Client: What surface does the nanobody cover on this target, a ROXA-like winged helix domain-containing protein from Psychrobacter?

Target: MVSKRQYDALMPEETLGTDELVQALSEGALLQADYSNRLLYNKTGNGIVLYANGQRLDGLDDAAIAVLVRLADGEPLQYSDVKDIDTDDLSEWLENGWIWVNMTE

Starting nanobody: QVQLQESGGGLVQAGGSLRLSCAASGITFRGQLIAWYRQTPGKQRERIAIIALDGSLNYVDSVKGRFTISRDDAKNTMYLQMNSLIPEDTAVYYCNLLYIDGRKKRYFWGRGTQVTVSS

Consultant: It covers glutamate-rich loops and a helix, running from about E13 to A29, and a neighbouring strand carrying W100 and V101. Numbering is sequential along each chain, with no antibody scheme. All structures and binding changes here are computed, not measured.

Client: Is L33R+R103Y predicted to improve binding or spoil it?

Consultant: To spoil it badly, leaving no reliable pose. Originally, CDR1's L33 rests on target Q23, A24, E27 and M103, while CDR3's R103 forms a salt bridge with target D34. Crowding the first site or losing that charge could be responsible.

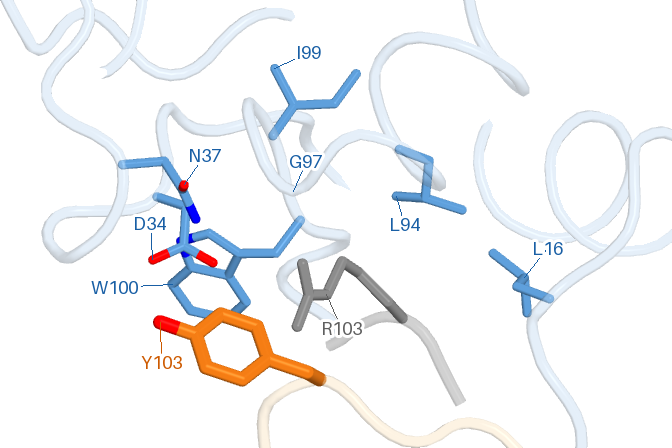
R103Y overlaid on the earlier pose near target L16, D34 and L94, with the old side chain gray, the new orange and target residues blue. Each close-up shows one of several predicted models, with close polar atoms joined by dashes; the text counts only contacts that most of the models share.

Client: How does L33I+K104I compare with the starting design?

Consultant: Its predicted affinity falls far short, and its placement is uncertain. Isoleucine branches closer to the backbone, perhaps fitting L33's site poorly, and replacing CDR3's K104 removes a positive charge beside target E13.

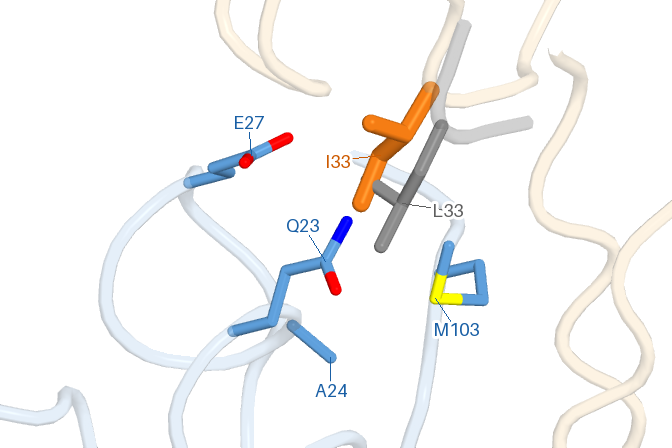
L33I overlaid on the earlier pose beside target Q23, A24, E27 and M103.

Client: How does G31N+Q32N+K104Y fare?

Consultant: Better in the predictions, becoming the best design so far. Y104 keeps lysine's contact with target E13 and adds T15, plausibly through its broad ring. In CDR1, N31 reaches target E105 and N32 grazes M103. All three carry forward, with the credit undivided.

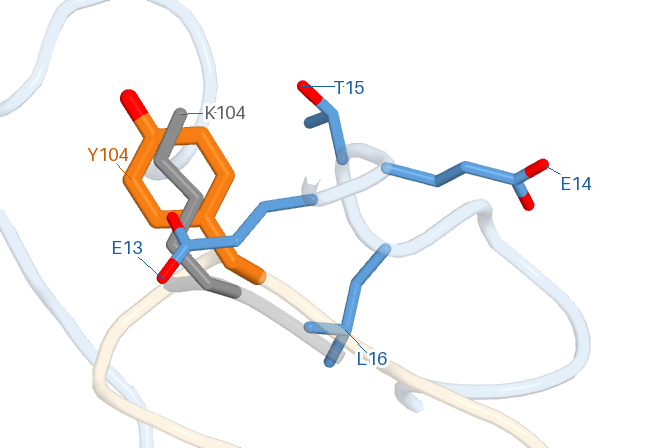
K104Y beside target E13, E14 and T15.

Client: Which way does predicted affinity move with N31G+Y99K+R103L?

Consultant: Steeply downward, with no dependable pose. The edits remove N31's side chain from target E105, CDR3's Y99 ring from target Y7, and R103's long, charged side chain from beside target L94. Any could matter.

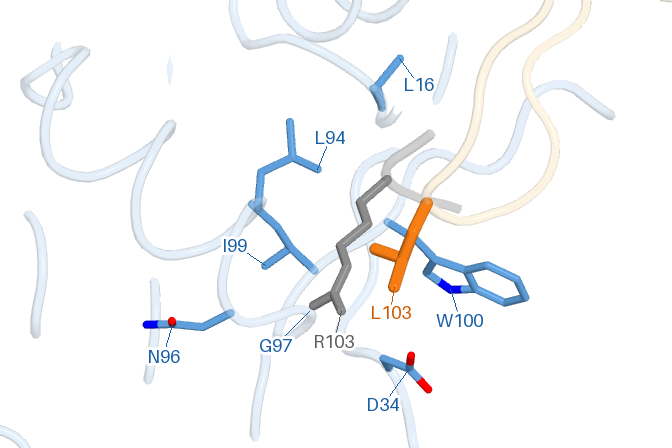
R103L near target L16, D34 and L94.

Client: Does I50N+G102R favour binding or disfavour it?

Consultant: It is predicted to favour it, and both edits join the best design so far. In CDR2, I50 merely rests against target E27, whereas N50 hydrogen-bonds to it. In CDR3, R102 keeps glycine's backbone hydrogen bond with target V101 and adds contact with W100. Either may explain the gain.

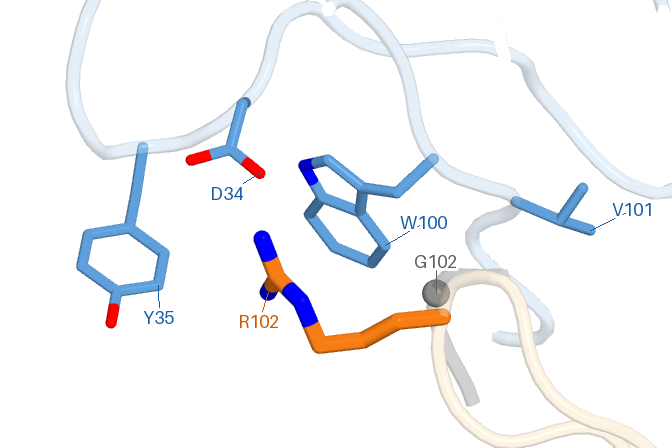
G102R near target D34, W100 and V101.

Client: Suppose I introduce L53P+K105R. What happens?

Consultant: Predicted binding drops sharply, and no pose is trustworthy. CDR2's L53 makes a backbone hydrogen bond with target E27, and proline lacks an amide hydrogen to donate. CDR3's K105 pairs with target E14 and E20; arginine keeps the charge but may fit differently.

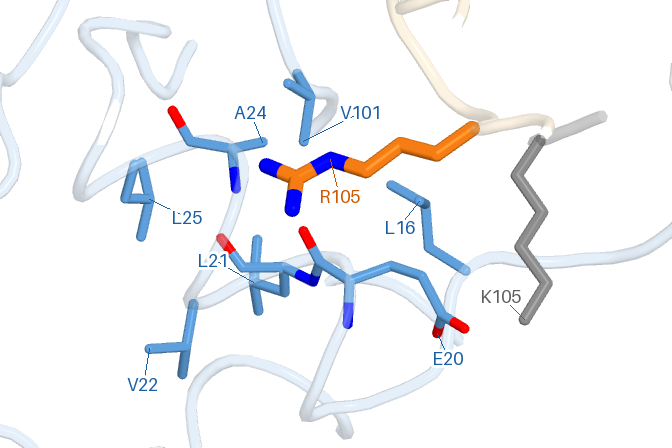
K105R overlaid on the earlier pose near target L16 and E20.

Client: Would N50Y+I100F improve binding or spoil it?

Consultant: The predictions say spoil it severely, with no clear placement. N50 hydrogen-bonds to target E27, and CDR3's I100 nestles against target L16, V101 and M103. Rings may be too bulky at one or both sites.

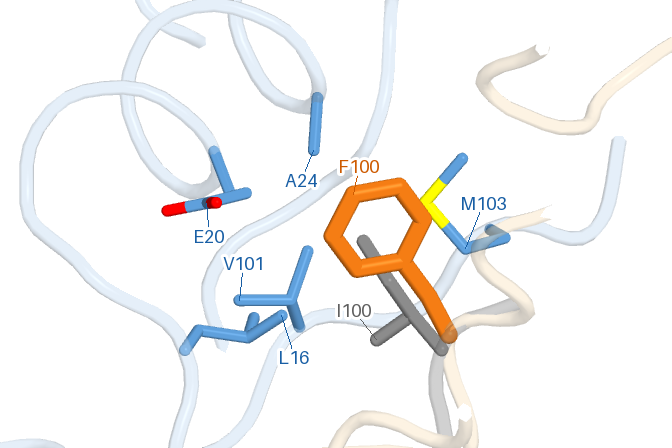
I100F near target L16, V101 and M103.

Client: How does N50K+K105N compare with the best design so far?

Consultant: It falls far short in predicted affinity, without a settled pose. Lysine at 50 could pair with target E27, but asparagine at 105 cannot retain the salt bridges with target E14 and E20, making it the likelier culprit.

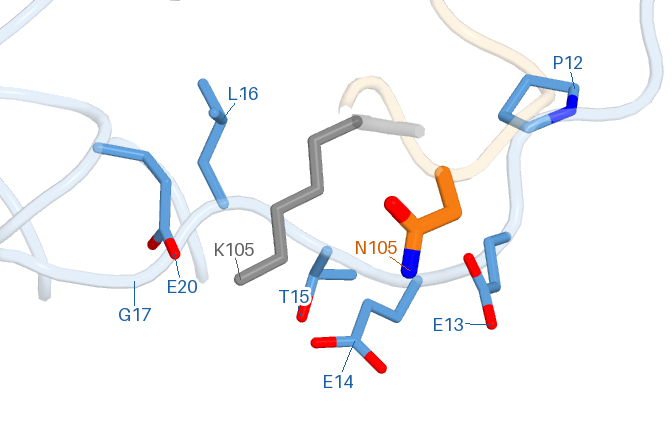
K105N overlaid on the earlier pose near target E14, L16 and E20.

Client: How does I27L+N50K+L53I fare?

Consultant: Worse, as modelled. K50 trades a hydrogen bond for a salt bridge with target E27, and I53 keeps leucine's contacts. However, CDR1's residue 27 leaves target Y7, and CDR3's Y107 stops resting on target E20. Since K50 permits a pose here, suspicion of K105N in the previous variant grows.

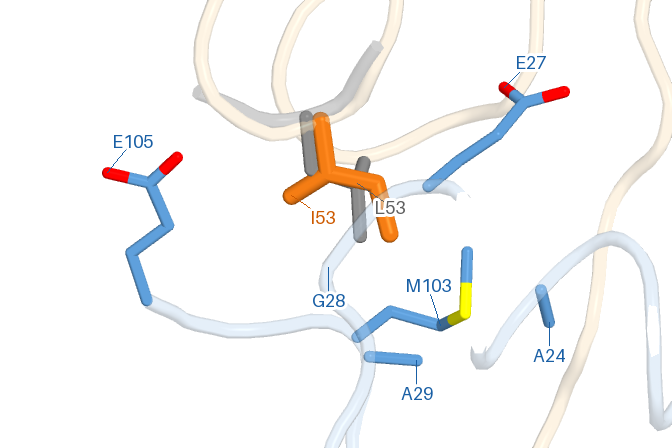
L53I beside target E27, G28, A29 and M103.

Client: Where does I100R+Y107H take predicted affinity?

Consultant: Far downward, with the pose unresolved. Arginine brings charge to I100's nonpolar site among target L16, V101 and M103, and the shorter histidine may miss Y107's hydrogen bond to target E20.

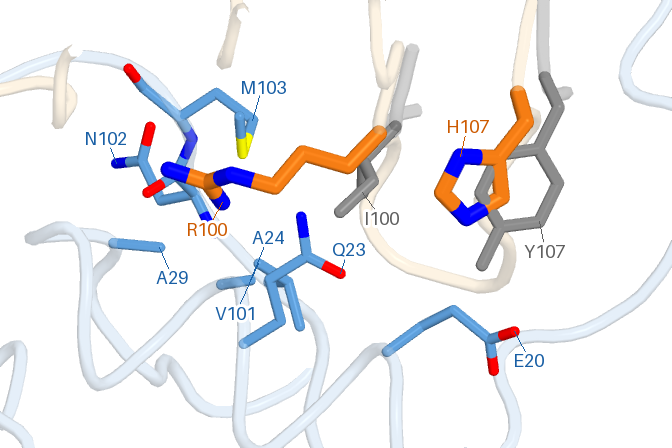
I100R+Y107H overlaid on the earlier pose near target E20, V101 and M103.

Client: Is N50I+Y107D expected to favour binding?

Consultant: It is expected to disfavour it strongly, and yields no credible pose. Position 50 loses its hydrogen bond to target E27, but earlier designs accommodate isoleucine there. That points to D107, a negative charge likely repelled by target E20.

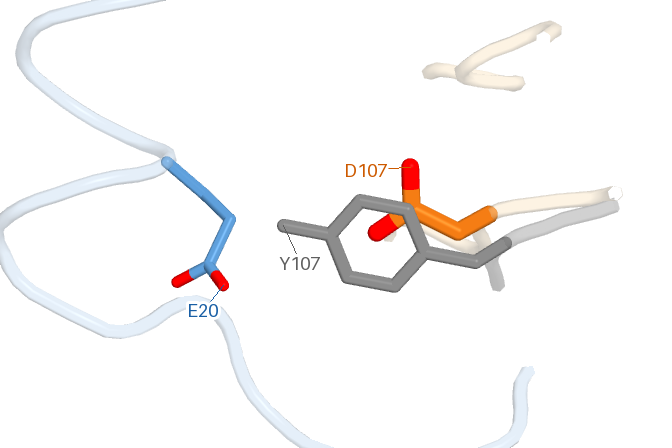
Y107D overlaid on the earlier pose beside target E20.

Client: What happens if I introduce N50D+Y99L?

Consultant: Computed binding decreases greatly, and the placement becomes unreliable. Aspartate swaps N50's hydrogen-bond donor for a charge that should repel target E27. Leucine also removes the ring lying against target Y7 and L10.

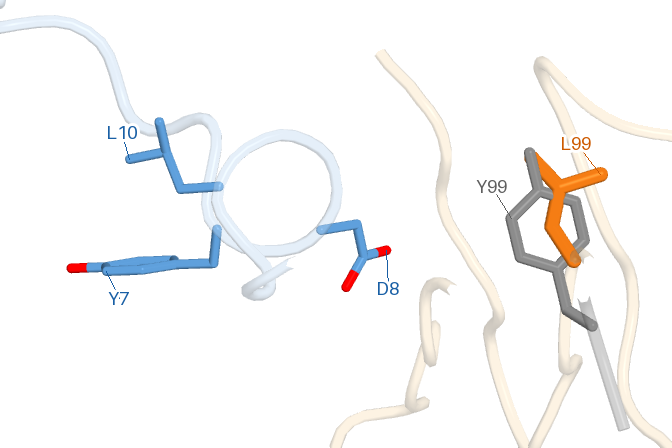
Y99L near target Y7, D8 and L10.

Client: Does L33R+L98Y tend to improve binding or spoil it?

Consultant: It spoils predicted binding badly, with no convincing pose. CDR3's L98 rests on target E20, where tyrosine may crowd. Arginine may again misfit L33's site by target A24 and M103, though it never appears alone.

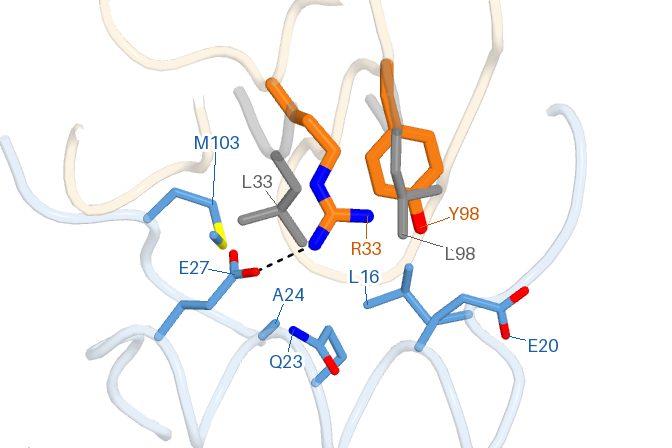
L33R+L98Y near target E20, Q23, A24 and M103.

Client: How does N32R+L98D compare with the best design so far?

Consultant: It is predicted to fall well short, lacking a reliable pose. N32 only brushes target M103, so the stronger suspect is aspartate at 98, which puts like charge against target E20.

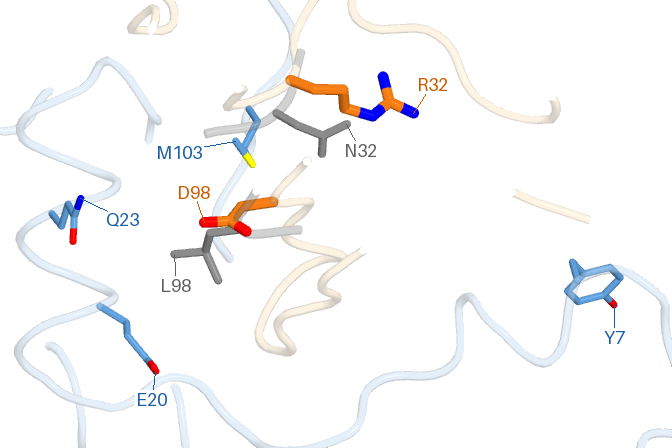
N32R+L98D near target E20, Q23 and M103.

Client: How does N32M+L98A fare?

Consultant: Much worse in the predictions, its position uncertain. Alanine probably leaves a gap against target E20, suggesting that leucine's size matters. Still, both this and the previous variant enlarge residue 32, near target M103, which could also hurt.

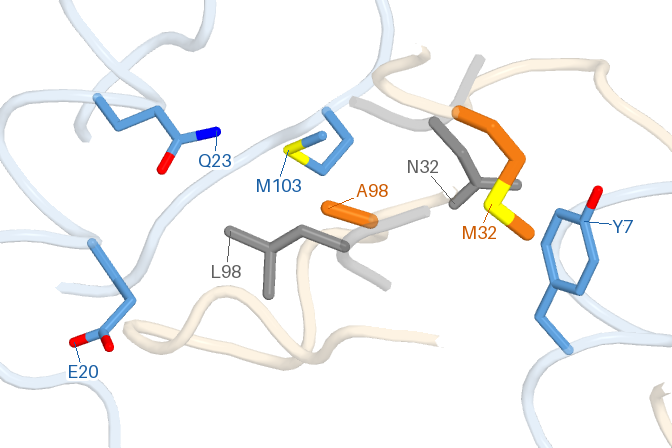
N32M+L98A overlaid on the earlier pose near target E20, Q23 and M103.

Client: Which way does predicted affinity move with Y99F+R106A?

Consultant: Upward, and both edits enter the best design so far. The ring at 99, shedding its hydroxyl, shifts from target Y7 and L10 to L10 and P12, a suitably nonpolar pair. CDR3's residue 106 gives up target E13 and just grazes P12. The contacts don't show why losing that arginine would help.

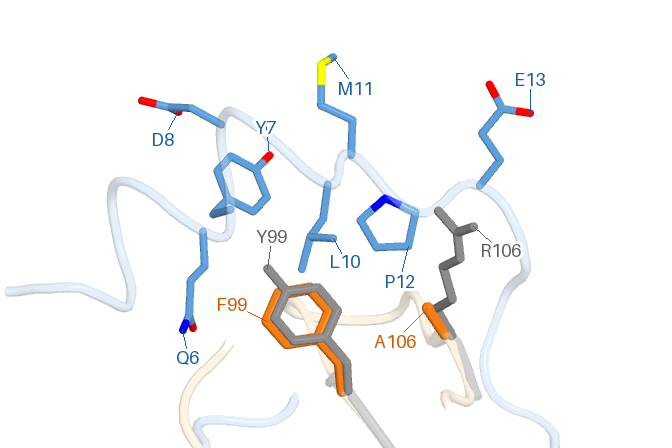
Y99F+R106A near target Y7, L10, P12 and E13.

Client: Does I27V+L53P favour binding or disfavour it?

Consultant: It strongly disfavours modelled binding. V27 skims target Q6 and L10 just as isoleucine does. P53 still touches target E27 but loses the backbone hydrogen bond and the contacts with G28, A29 and M103, so proline is the probable cause.

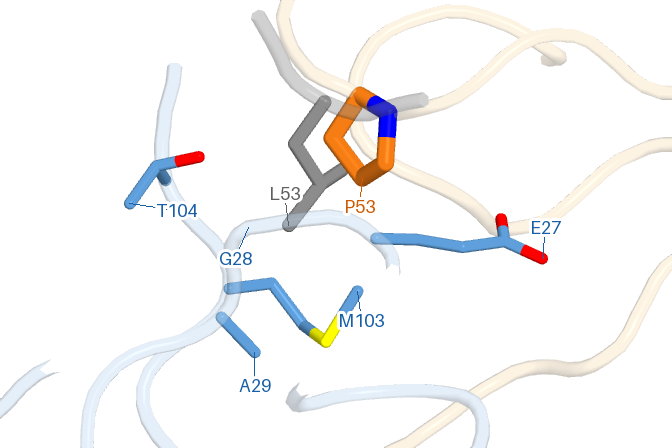
L53P near target E27, G28, A29 and M103.

Client: Suppose I introduce N31G+Y104L. What happens?

Consultant: Predicted binding decreases sharply, with no dependable pose. N31 only skims target M103, whereas Y104 spreads across target P12 through T15, a stretch leucine may cover poorly. Glycine could also loosen CDR1.

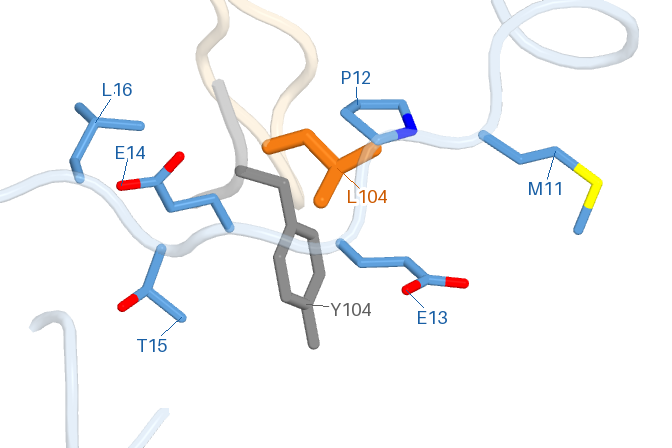
Y104L overlaid on the earlier pose beside target P12, E13, E14 and T15.

Client: Which design is best overall?

Consultant: The one carrying G31N+Q32N+I50N+Y99F+G102R+K104Y+R106A. It is predicted to bind far better than the start, and its modelled interface is well defined.

Final nanobody: QVQLQESGGGLVQAGGSLRLSCAASGITFRNNLIAWYRQTPGKQRERIANIALDGSLNYVDSVKGRFTISRDDAKNTMYLQMNSLIPEDTAVYYCNLLFIDRRYKAYFWGRGTQVTVSS

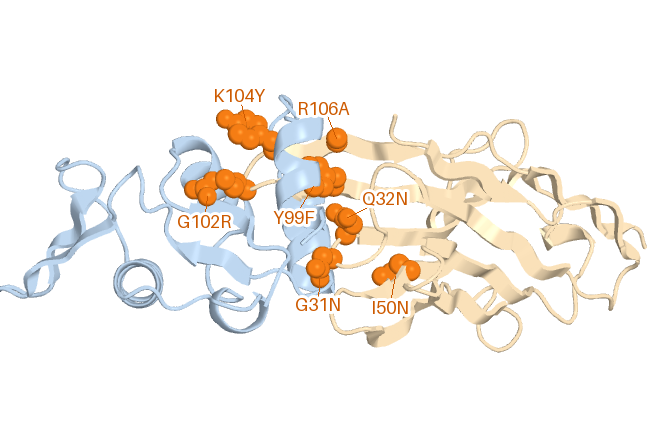
The whole final complex, with the target pale blue, the binder pale orange and side chains differing from the start as orange spheres.

Client: What does this target want from a binder?

Consultant: The predictions favour positive charges and hydrogen-bond donors facing its acids: binder K105 at target E14 and E20, Y107 at E20, framework R47 and N50 at E27, and R102 at D34 and W100. They favour medium aliphatic side chains at binder 33, 53, 98 and 100, with I100 on target L16, V101 and M103, and rings at binder 99 and 104 along target L10 to T15. Backbone hydrogen bonds from binder 53, 102, 103 and 105 complete the interface.

They argue against proline at binder 53, aspartate facing target E20 or E27, bulk or charge at binder 33 and 100, and replacing R103 or K105. Because every variant combines edits, each preference remains an inference.